# A nanobody against a bacterial DUF3574 protein

A glutamate on a β-strand marks this site on a bacterial DUF3574 domain-containing protein, with a tryptophan-bearing helix nearby. The binder is a 116-residue nanobody.

Target sequence: MATRPNAIKATLFFPLFDNDGNPFDQETWRWWQREMKRLDVDFSELGLAGGAWRGQKDRCRWIMTVIREEKLTEIREFLREARTRFGQTVMYLDYHPVFLDLVK

Starting nanobody: QVQLQESGGGLVQPGGSLRLSCAASGDISSIDAMGWYRQSPGKQRELVATIYGEDLALHVYSVKGRFTISRENAKNAWYLQMNSLKPEDTGVYYCHANLYTGGDSWGQGTQVTVSS

The predicted pose of the binder on its target:
């Protein structure tokens, strides 16, 4: 049994619409798709999330992954670029350490 | 505009398999993502899996390893292969297209019943 955490569980949100309520163009989503594949981690989608983030109601793609800690740097770099591509002030990332056990 | 038609539902025993199909017509190039959703009696429609573009497939945890979303590039068709079916997978399954234009489209639904 691990005596300390050996993985990170991370949650990401990606907006479907910009701050003016317009959809993002195809080039933005093609970039997103390519980056999601490049990161080469096992992402799960939890559905679409709604809420009043920053005082606006948004629909977001709700993404989760369980990764090794060193991948977190790549995730942050991806989100830093995503911030620019999605025209956002910030991009959402929360994470916490976990004990990952792949039971056979 | 995009029109969607599901097929492949039915009655199957626990542990069995089904393959759902979604045929799309209309402005296919406007499709950003295709998804499968399901609705069990008395519950809200919930996401099962999404495929973005040609091959970026994401699944919800409850179906990982059992269900696989895929795309037939030549046919404007999307599939949900469902293996190791359980009674809790029972419901109406809907194909959904999210469009770059900001709109979406739903199929009519196909019933999947997993019962011994």
């Amino acid at each position: 049994m691990a005596t300390r955490p050996n993985a990170i569980k991370a949650t990401l949100f990606f907006p479907l619409f910009d701050n003016d309520g317009n959809p993002f163009d195809q080039e933005t989503w093609r970039w997103w798709q390519r980056e999601m594949k490049r990161l080469d981690v096992d992402f799960s989608e939890l559905g679409l999330a709604g809420g009043a983030w920053r005082g606006q109601k948004d629909r977001c793609r709700w993404i989760m992954t369980v990764i090794r800690e060193e991948k977190l740097t790549e995730i942050r770099e991806f989100l830093r670029e995503a911030r620019t591509r999605f025209g956002q002030t910030v991009m959402y990332l929360d994470y916490h350490p976990v004990f990952l056990d792949l039971v056979k | 505009q995009v029109q969607l038609q599901e097929s492949g539902g039915g009655l199957v025993q626990p542990g069995g398999s089904l393959r759902l199909s979604c045929a799309a017509s209309g402005d296919i190039s406007s499709i950003d993502a295709m998804g499968w959703y399901r609705q069990s009696p008395g519950k809200q429609r919930e996401l099962v899996a999404t495929i973005y573009g040609e091959d970026l497939a994401l699944h919800v945890y409850s179906v990982k390893g059992r269900f696989t979303i895929s795309r037939e590039n030549a046919k404007n068709a999307w599939y949900l292969q469902m293996n190791s079916l359980k009674p809790e997978d029972t419901g109406v399954y809907y194909c959904h297209a999210n469009l770059y234009t900001g709109g979406d489209s739903w199929g009519q639904g196909t019933q999947v019943t997993v019962s011994s």

Numbering runs sequentially along each chain, not by an antibody scheme. All structures and all effects of substitutions come from computational prediction, and none has been measured.

At the start, the binder's CDR2 hydrogen-bonds to that glutamate, Glu45, and reaches across to the helix. CDR1 and CDR3 meet the helix around target Gln26 and Trp29, while framework residues lie along the strand. Each trial is compared with the template, the best design so far.

## Trial 1: T50N

Binder Thr50, in CDR2, hydrogen-bonds to target Glu45. Asparagine brings a predicted gain and enters the template. It keeps the bond and also packs against Glu45, although binder Tyr61 loses contact with target Met64. The longer amide probably fits the carboxylate better.

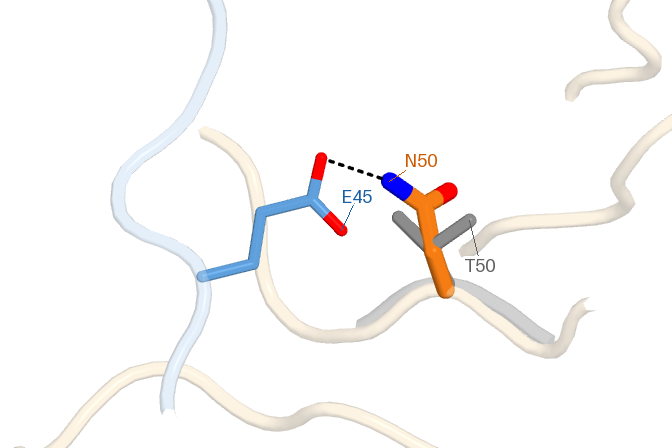
T50N beside target Glu45, with the old side chain in gray, the new one in orange and the target in blue. Here and below, any dashes link polar atoms that lie close in one sampled model; the discussion ignores those that don't recur across predictions.

## Trial 2: T101I+G102T

In CDR3, Thr101 grazes target Pro23, and Gly102 grazes Phe17 and Pro23. The predicted effect is negative, so the template stands. Ile101 gets no more out of Pro23, and Thr102 makes no steady contact. The loop may dislike the added bulk, but the two substitutions cannot be separated.

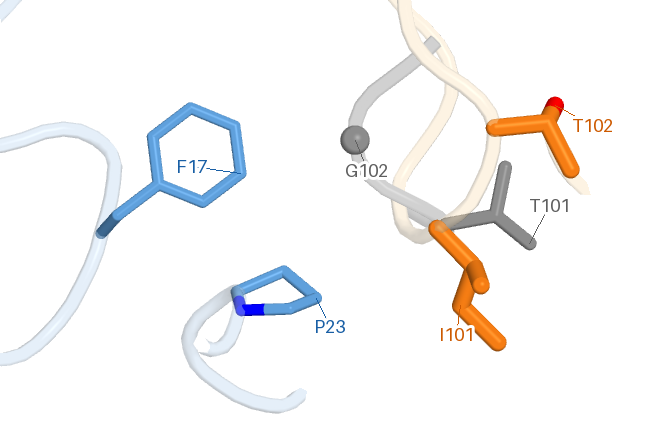
T101I+G102T near target Phe17 and Pro23.

## Trial 3: N98W

Asn98 of CDR3 only brushes target Arg61. With tryptophan the prediction is essentially unchanged, and asparagine stays. The indole does pack against target Leu16 and Leu48, a reasonable hydrophobic match that yields no net benefit here.

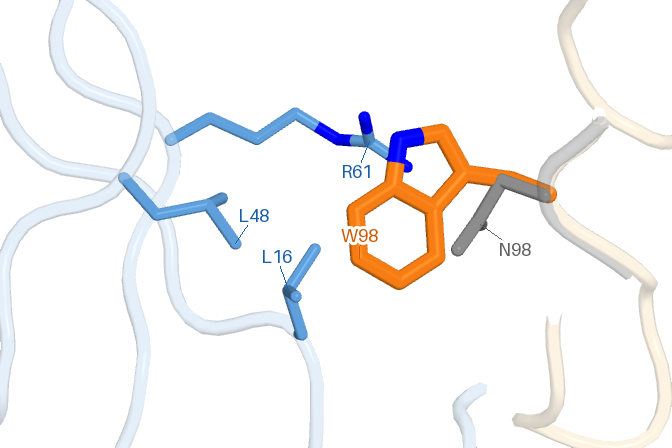
N98W with target Leu16, Leu48 and Arg61.

## Trial 4: Y52Q+Y100L+T101L+G102F

Tyr52 of CDR2 packs against target Trp32, Gln33, Glu45 and Arg61, and hydrogen-bonds to the last two. In CDR3, Tyr100 rests on target Gln26 and Trp29, while Thr101 and Gly102 lie lightly near Pro23. The result is a large predicted loss, and the variant is dropped. No reliable binding pose emerges. Removing both aromatic rings is a plausible cause, though no single substitution can be blamed.

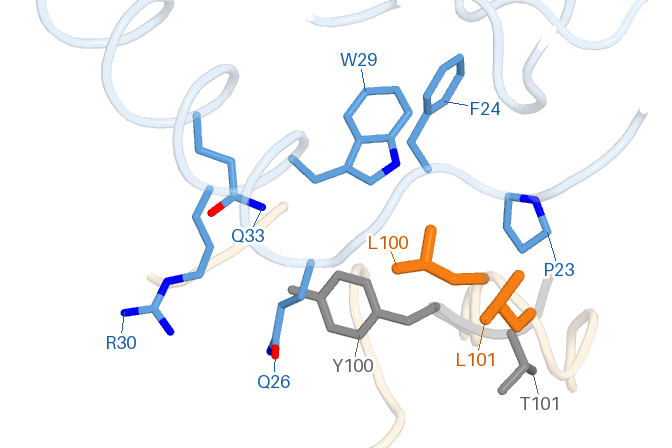
Y100L+T101L, overlaid on the template's pose, near target Pro23, Gln26 and Trp29.

## Trial 5: S29E+Y52K+D55P+Y100W

Alongside the two tyrosines, this changes CDR1 Ser29, which skims target Gln26, and CDR2 Asp55, which forms a salt bridge with Lys37. The predicted effect is strongly negative, and nothing is kept. The nanobody cannot be placed with confidence. Lysine would bring positive charge near target Arg61, and proline cannot form the salt bridge, so there are several suspects.

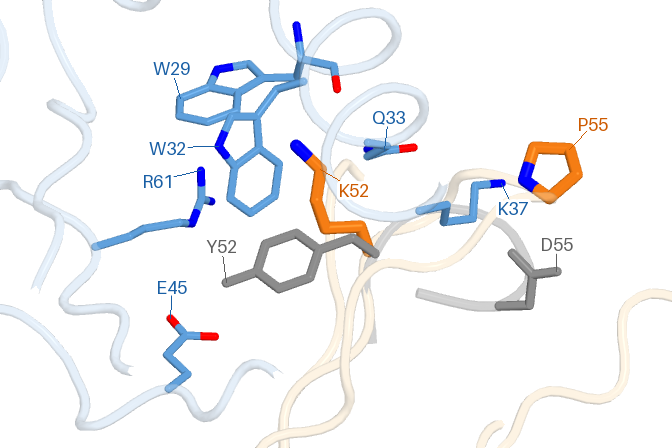
Y52K+D55P, overlaid on the template's pose, with target Trp32, Lys37, Glu45 and Arg61.

## Trial 6: T101L

Here Thr101, in marginal contact with target Pro23, changes alone. Leucine gives a predicted loss and is discarded. Like isoleucine, it only grazes the proline, so the extra hydrophobic surface seems to find no partner. The contacts do not show why it should do harm.

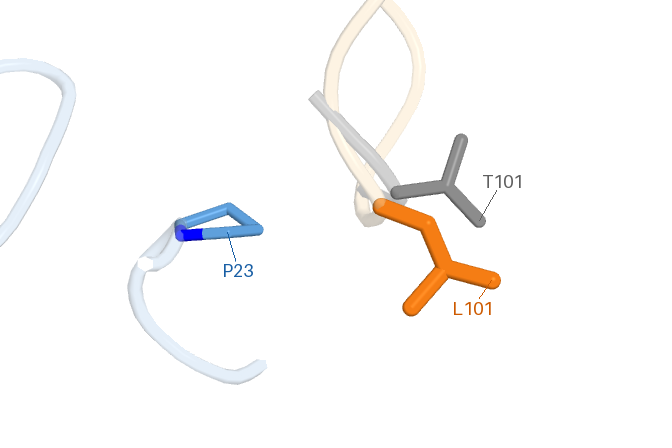
T101L beside target Pro23.

## Trial 7: H59Y

His59 of CDR2 makes a backbone-to-backbone hydrogen bond with target Glu45. The predicted effect of tyrosine is positive, and it joins the template. The same main-chain bond persists and the ring adds no contact, leaving the gain unexplained.

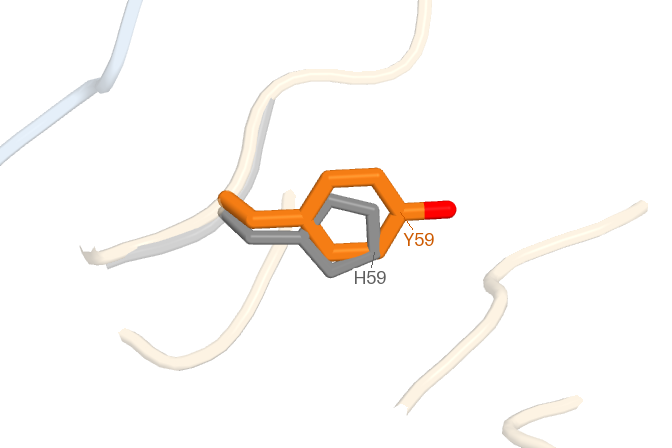
H59Y, with no target residue close enough to draw.

## Trial 8: N98W

In the template carrying Tyr59, Asn98 lightly touches target Leu16 and Arg61. Tryptophan again makes no appreciable predicted difference and is not adopted. It settles on Leu16 and Leu48 as before, so the packing is reproducible but insufficient for a gain.

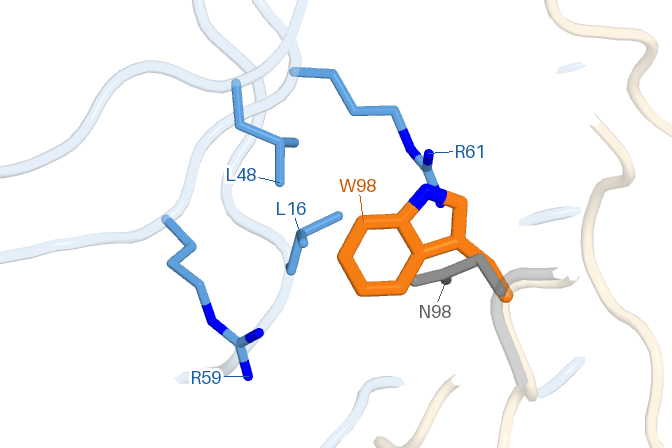
N98W among target Leu16, Leu48, Arg59 and Arg61.

## Trial 9: D32L+D104E

Asp32 of CDR1 forms a salt bridge with target Arg61, while Asp104 of CDR3 has no steady partner. Together the substitutions produce a predicted gain, and both are carried forward. Leu32 packs against target Trp29, binder Asn98 picks up a hydrogen bond to Arg61, and Glu104 stays out of contact. Leucine on an indole is the more obvious explanation, but it is not tested alone. The salt bridge, at least, appears dispensable.

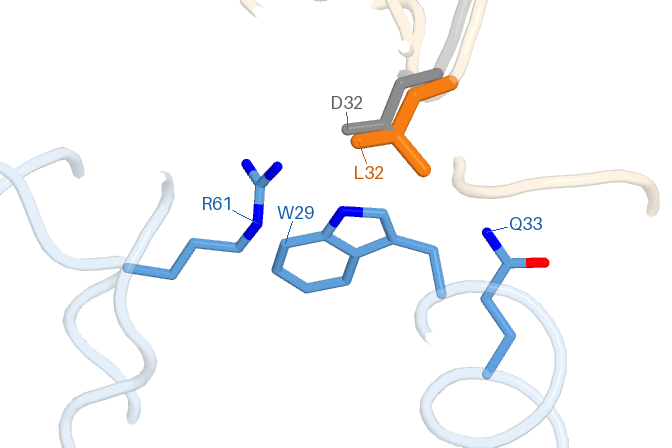
D32L with target Trp29, Gln33 and Arg61.

## Trial 10: Y52F+L56S

Tyr52 hydrogen-bonds to target Glu45 and Arg61, and its CDR2 neighbor Leu56 lies on the helix against Trp32, Gln33, Met36 and Lys37. A large predicted loss follows, leaving the template as it is. No convincing pose is found. Phenylalanine lacks the bonding hydroxyl and serine cannot cover the helix as leucine does, so either could be responsible.

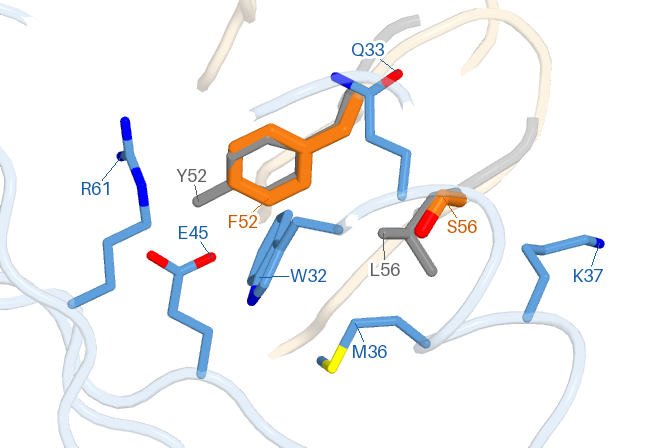
Y52F+L56S, overlaid on the template's pose, with target Trp32, Met36, Glu45 and Arg61.

## Trial 11: Y59H

Binder Tyr59, bonded through its backbone to target Glu45, reverts to histidine. The predicted effect is neutral, and tyrosine remains. The backbone bond survives, as expected of a main-chain interaction. Tyrosine's earlier advantage may therefore be marginal or dependent on the surrounding sequence.

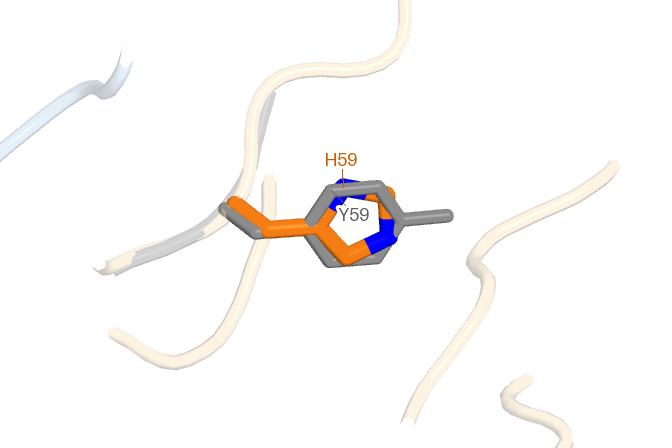
Y59H, with no target residue within drawing range.

## Trial 12: Y52I

Tyr52, spanning the target's helix and its Glu45 and Arg61, now changes alone. Isoleucine causes a large predicted loss and is rejected. It still packs against Trp32 and Arg61, but the hydrogen bonds are gone, as is the packing on Gln33 and Glu45. New interactions, from binder Asp55 to target Gln33 and from binder Glu104 to target Arg59, do not compensate. Hydrophobicity alone seems inadequate here.

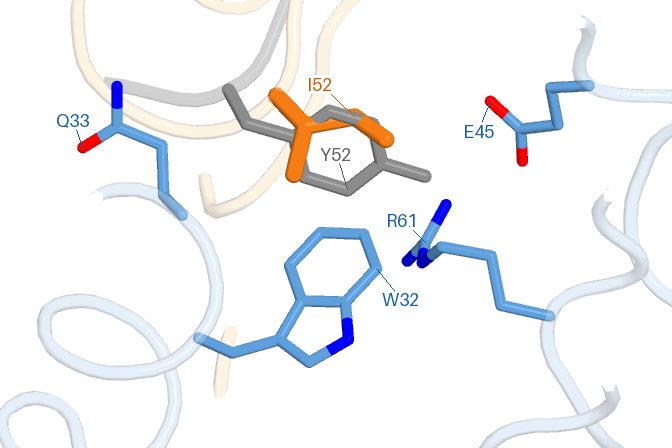
Y52I among target Trp32, Gln33, Glu45 and Arg61.

## Trial 13: Y52R

The same Tyr52, with its ring on target Trp32 and its bonds to Glu45 and Arg61, becomes arginine. The predicted effect is sharply negative, so tyrosine stays. The complex has no dependable pose. Arginine could in principle pair with Glu45, but it would face the like charge of Arg61 and probably cannot reproduce the ring's fit.

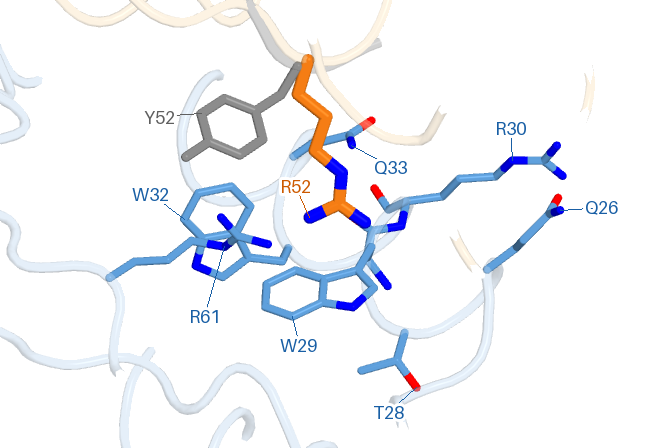
Y52R, overlaid on the template's pose, near target Trp29, Trp32, Gln33 and Arg61.

## Trial 14: Y52I+G53V

Tyr52 changes along with adjacent Gly53, which just reaches target Gln33. This is a large predicted loss, and neither substitution is retained. The pose is now uncertain, whereas Y52I alone still had one. Valine may strain the CDR2 turn, but losing the tyrosine is already enough to account for a steep drop.

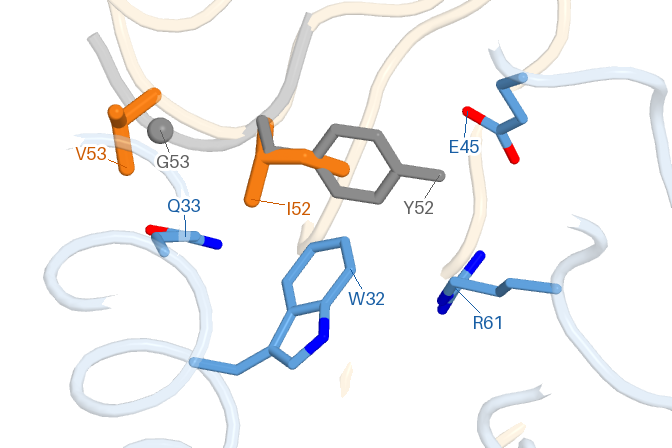
Y52I+G53V, overlaid on the template's pose, with target Trp32, Gln33, Glu45 and Arg61.

## Trial 15: Y100G

Binder Tyr100 packs against target Gln26 and Trp29. Replacing it with glycine has a strongly negative predicted effect, and the template is unchanged. No trustworthy pose remains. The ring probably anchors CDR3 on the helix, and glycine may also loosen the loop.

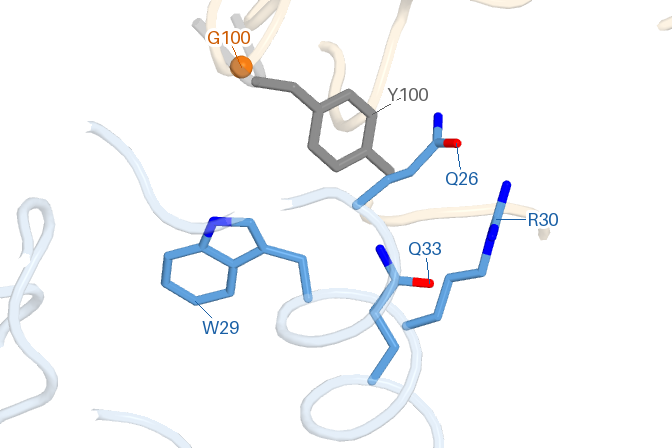
Y100G with target Gln26, Trp29, Arg30 and Gln33.

## Trial 16: M34V+Y59H+N98W+G103L

Met34 of CDR1 and Gly103 of CDR3 make no steady target contact. Tyr59 has its backbone bond to target Glu45, and Asn98 hydrogen-bonds to Arg61. The combination yields a predicted gain and becomes the template. Trp98 trades the Arg61 bond for packing on Leu16 and Leu48, His59 keeps the backbone bond, and Val34 and Leu103 stay out of contact. Since N98W and Y59H were each neutral alone, the gain may reflect cooperation or a subtle reshaping of the loops.

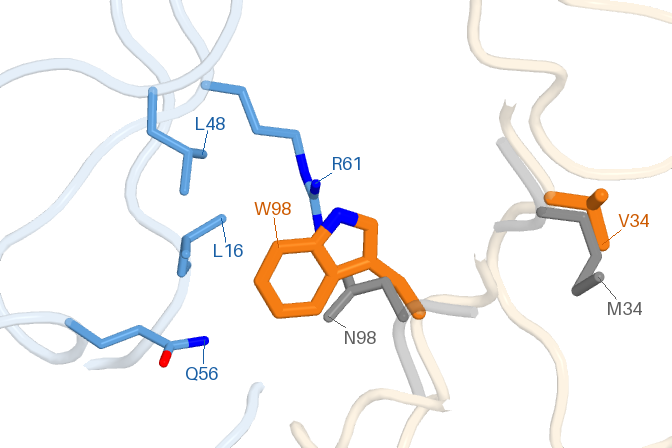
N98W and M34V, with target Leu16, Leu48, Gln56 and Arg61.

## Trial 17: Y52R+L58V

Tyr52 retains its contacts around target Glu45 and Arg61 in this template, and Leu58 of CDR2 packs on Phe43 and Glu45. The pair is set aside after a large predicted loss. Again no pose is well defined. Y52R did as much alone, so little can be learned about valine at 58.

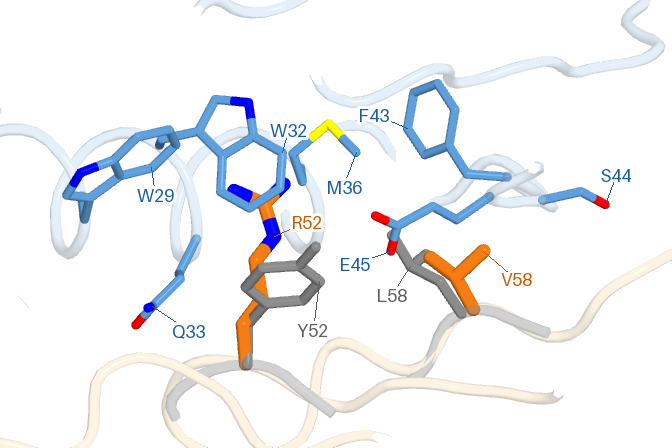
Y52R+L58V, overlaid on the template's pose, near target Trp32, Phe43 and Glu45.

## Trial 18: S29V+Y100N

Binder Ser29 makes slight contact with target Gln26, and Tyr100 lies against Gln26 and Trp29. The predicted effect is negative, and the template holds. Asn100 only brushes Pro23 and Gln26, leaving Trp29 behind. Binder Val29 makes a backbone hydrogen bond to Gln26, and Leu32 now packs against it too. These contacts may soften the likely cost of losing the ring.

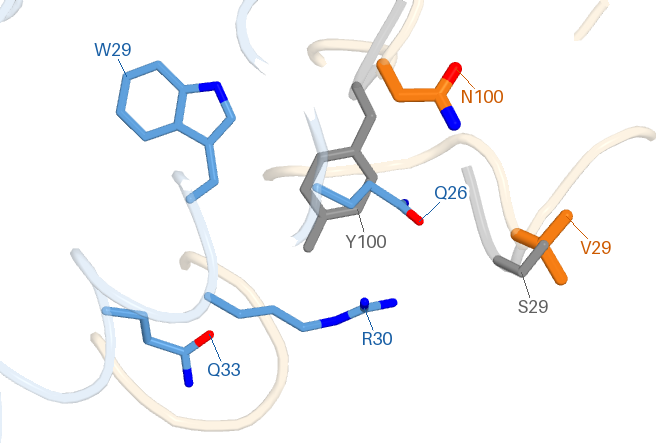
S29V+Y100N with target Gln26, Trp29, Arg30 and Gln33.

## The best design

The best design is the template from trial 16, a large predicted gain over the start with a confidently modelled interface. It carries D32L+M34V+T50N+N98W+G103L+D104E, with position 59 back at histidine.

Final nanobody: QVQLQESGGGLVQPGGSLRLSCAASGDISSILAVGWYRQSPGKQRELVANIYGEDLALHVYSVKGRFTISRENAKNAWYLQMNSLKPEDTGVYYCHAWLYTGLESWGQGTQVTVSS

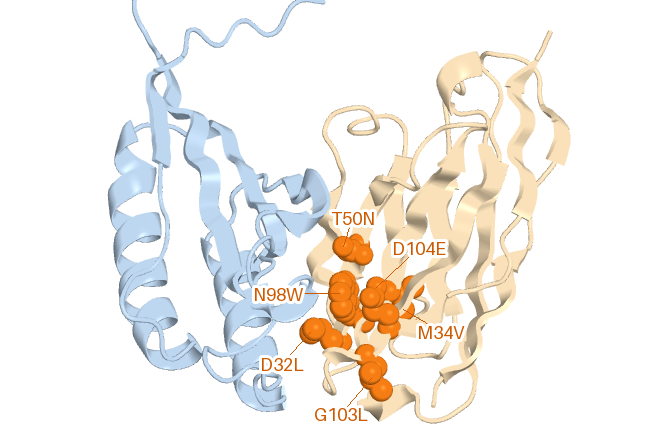
The final complex, with the target in pale blue, the binder in pale orange and the side chains that differ from the start as orange spheres.

## What this target wants

Above all, the predictions favor tyrosine at binder position 52, where a ring packs on target Trp32 and Gln33 while the residue hydrogen-bonds to Glu45 and Arg61. Every variant lacking it shows a large predicted loss. They also favor keeping Tyr100 against target Gln26 and Trp29, and prefer asparagine to threonine at 50, facing Glu45.

Around these anchors, the favored design uses hydrophobic side chains: Leu32 on target Trp29, Leu56 on the helix, Leu58 on Phe43, and Trp98 on Leu16 and Leu48. None is shown to give a gain alone. Position 59 binds through its backbone and accepts histidine or tyrosine. Framework Leu47, Tyr61 and Lys64 line the target's strand, with Lys64 paired to Asp42, though these remain untested.

The predictions argue against aliphatic or positively charged replacements at 52, small side chains at 100, and larger aliphatic ones at 101.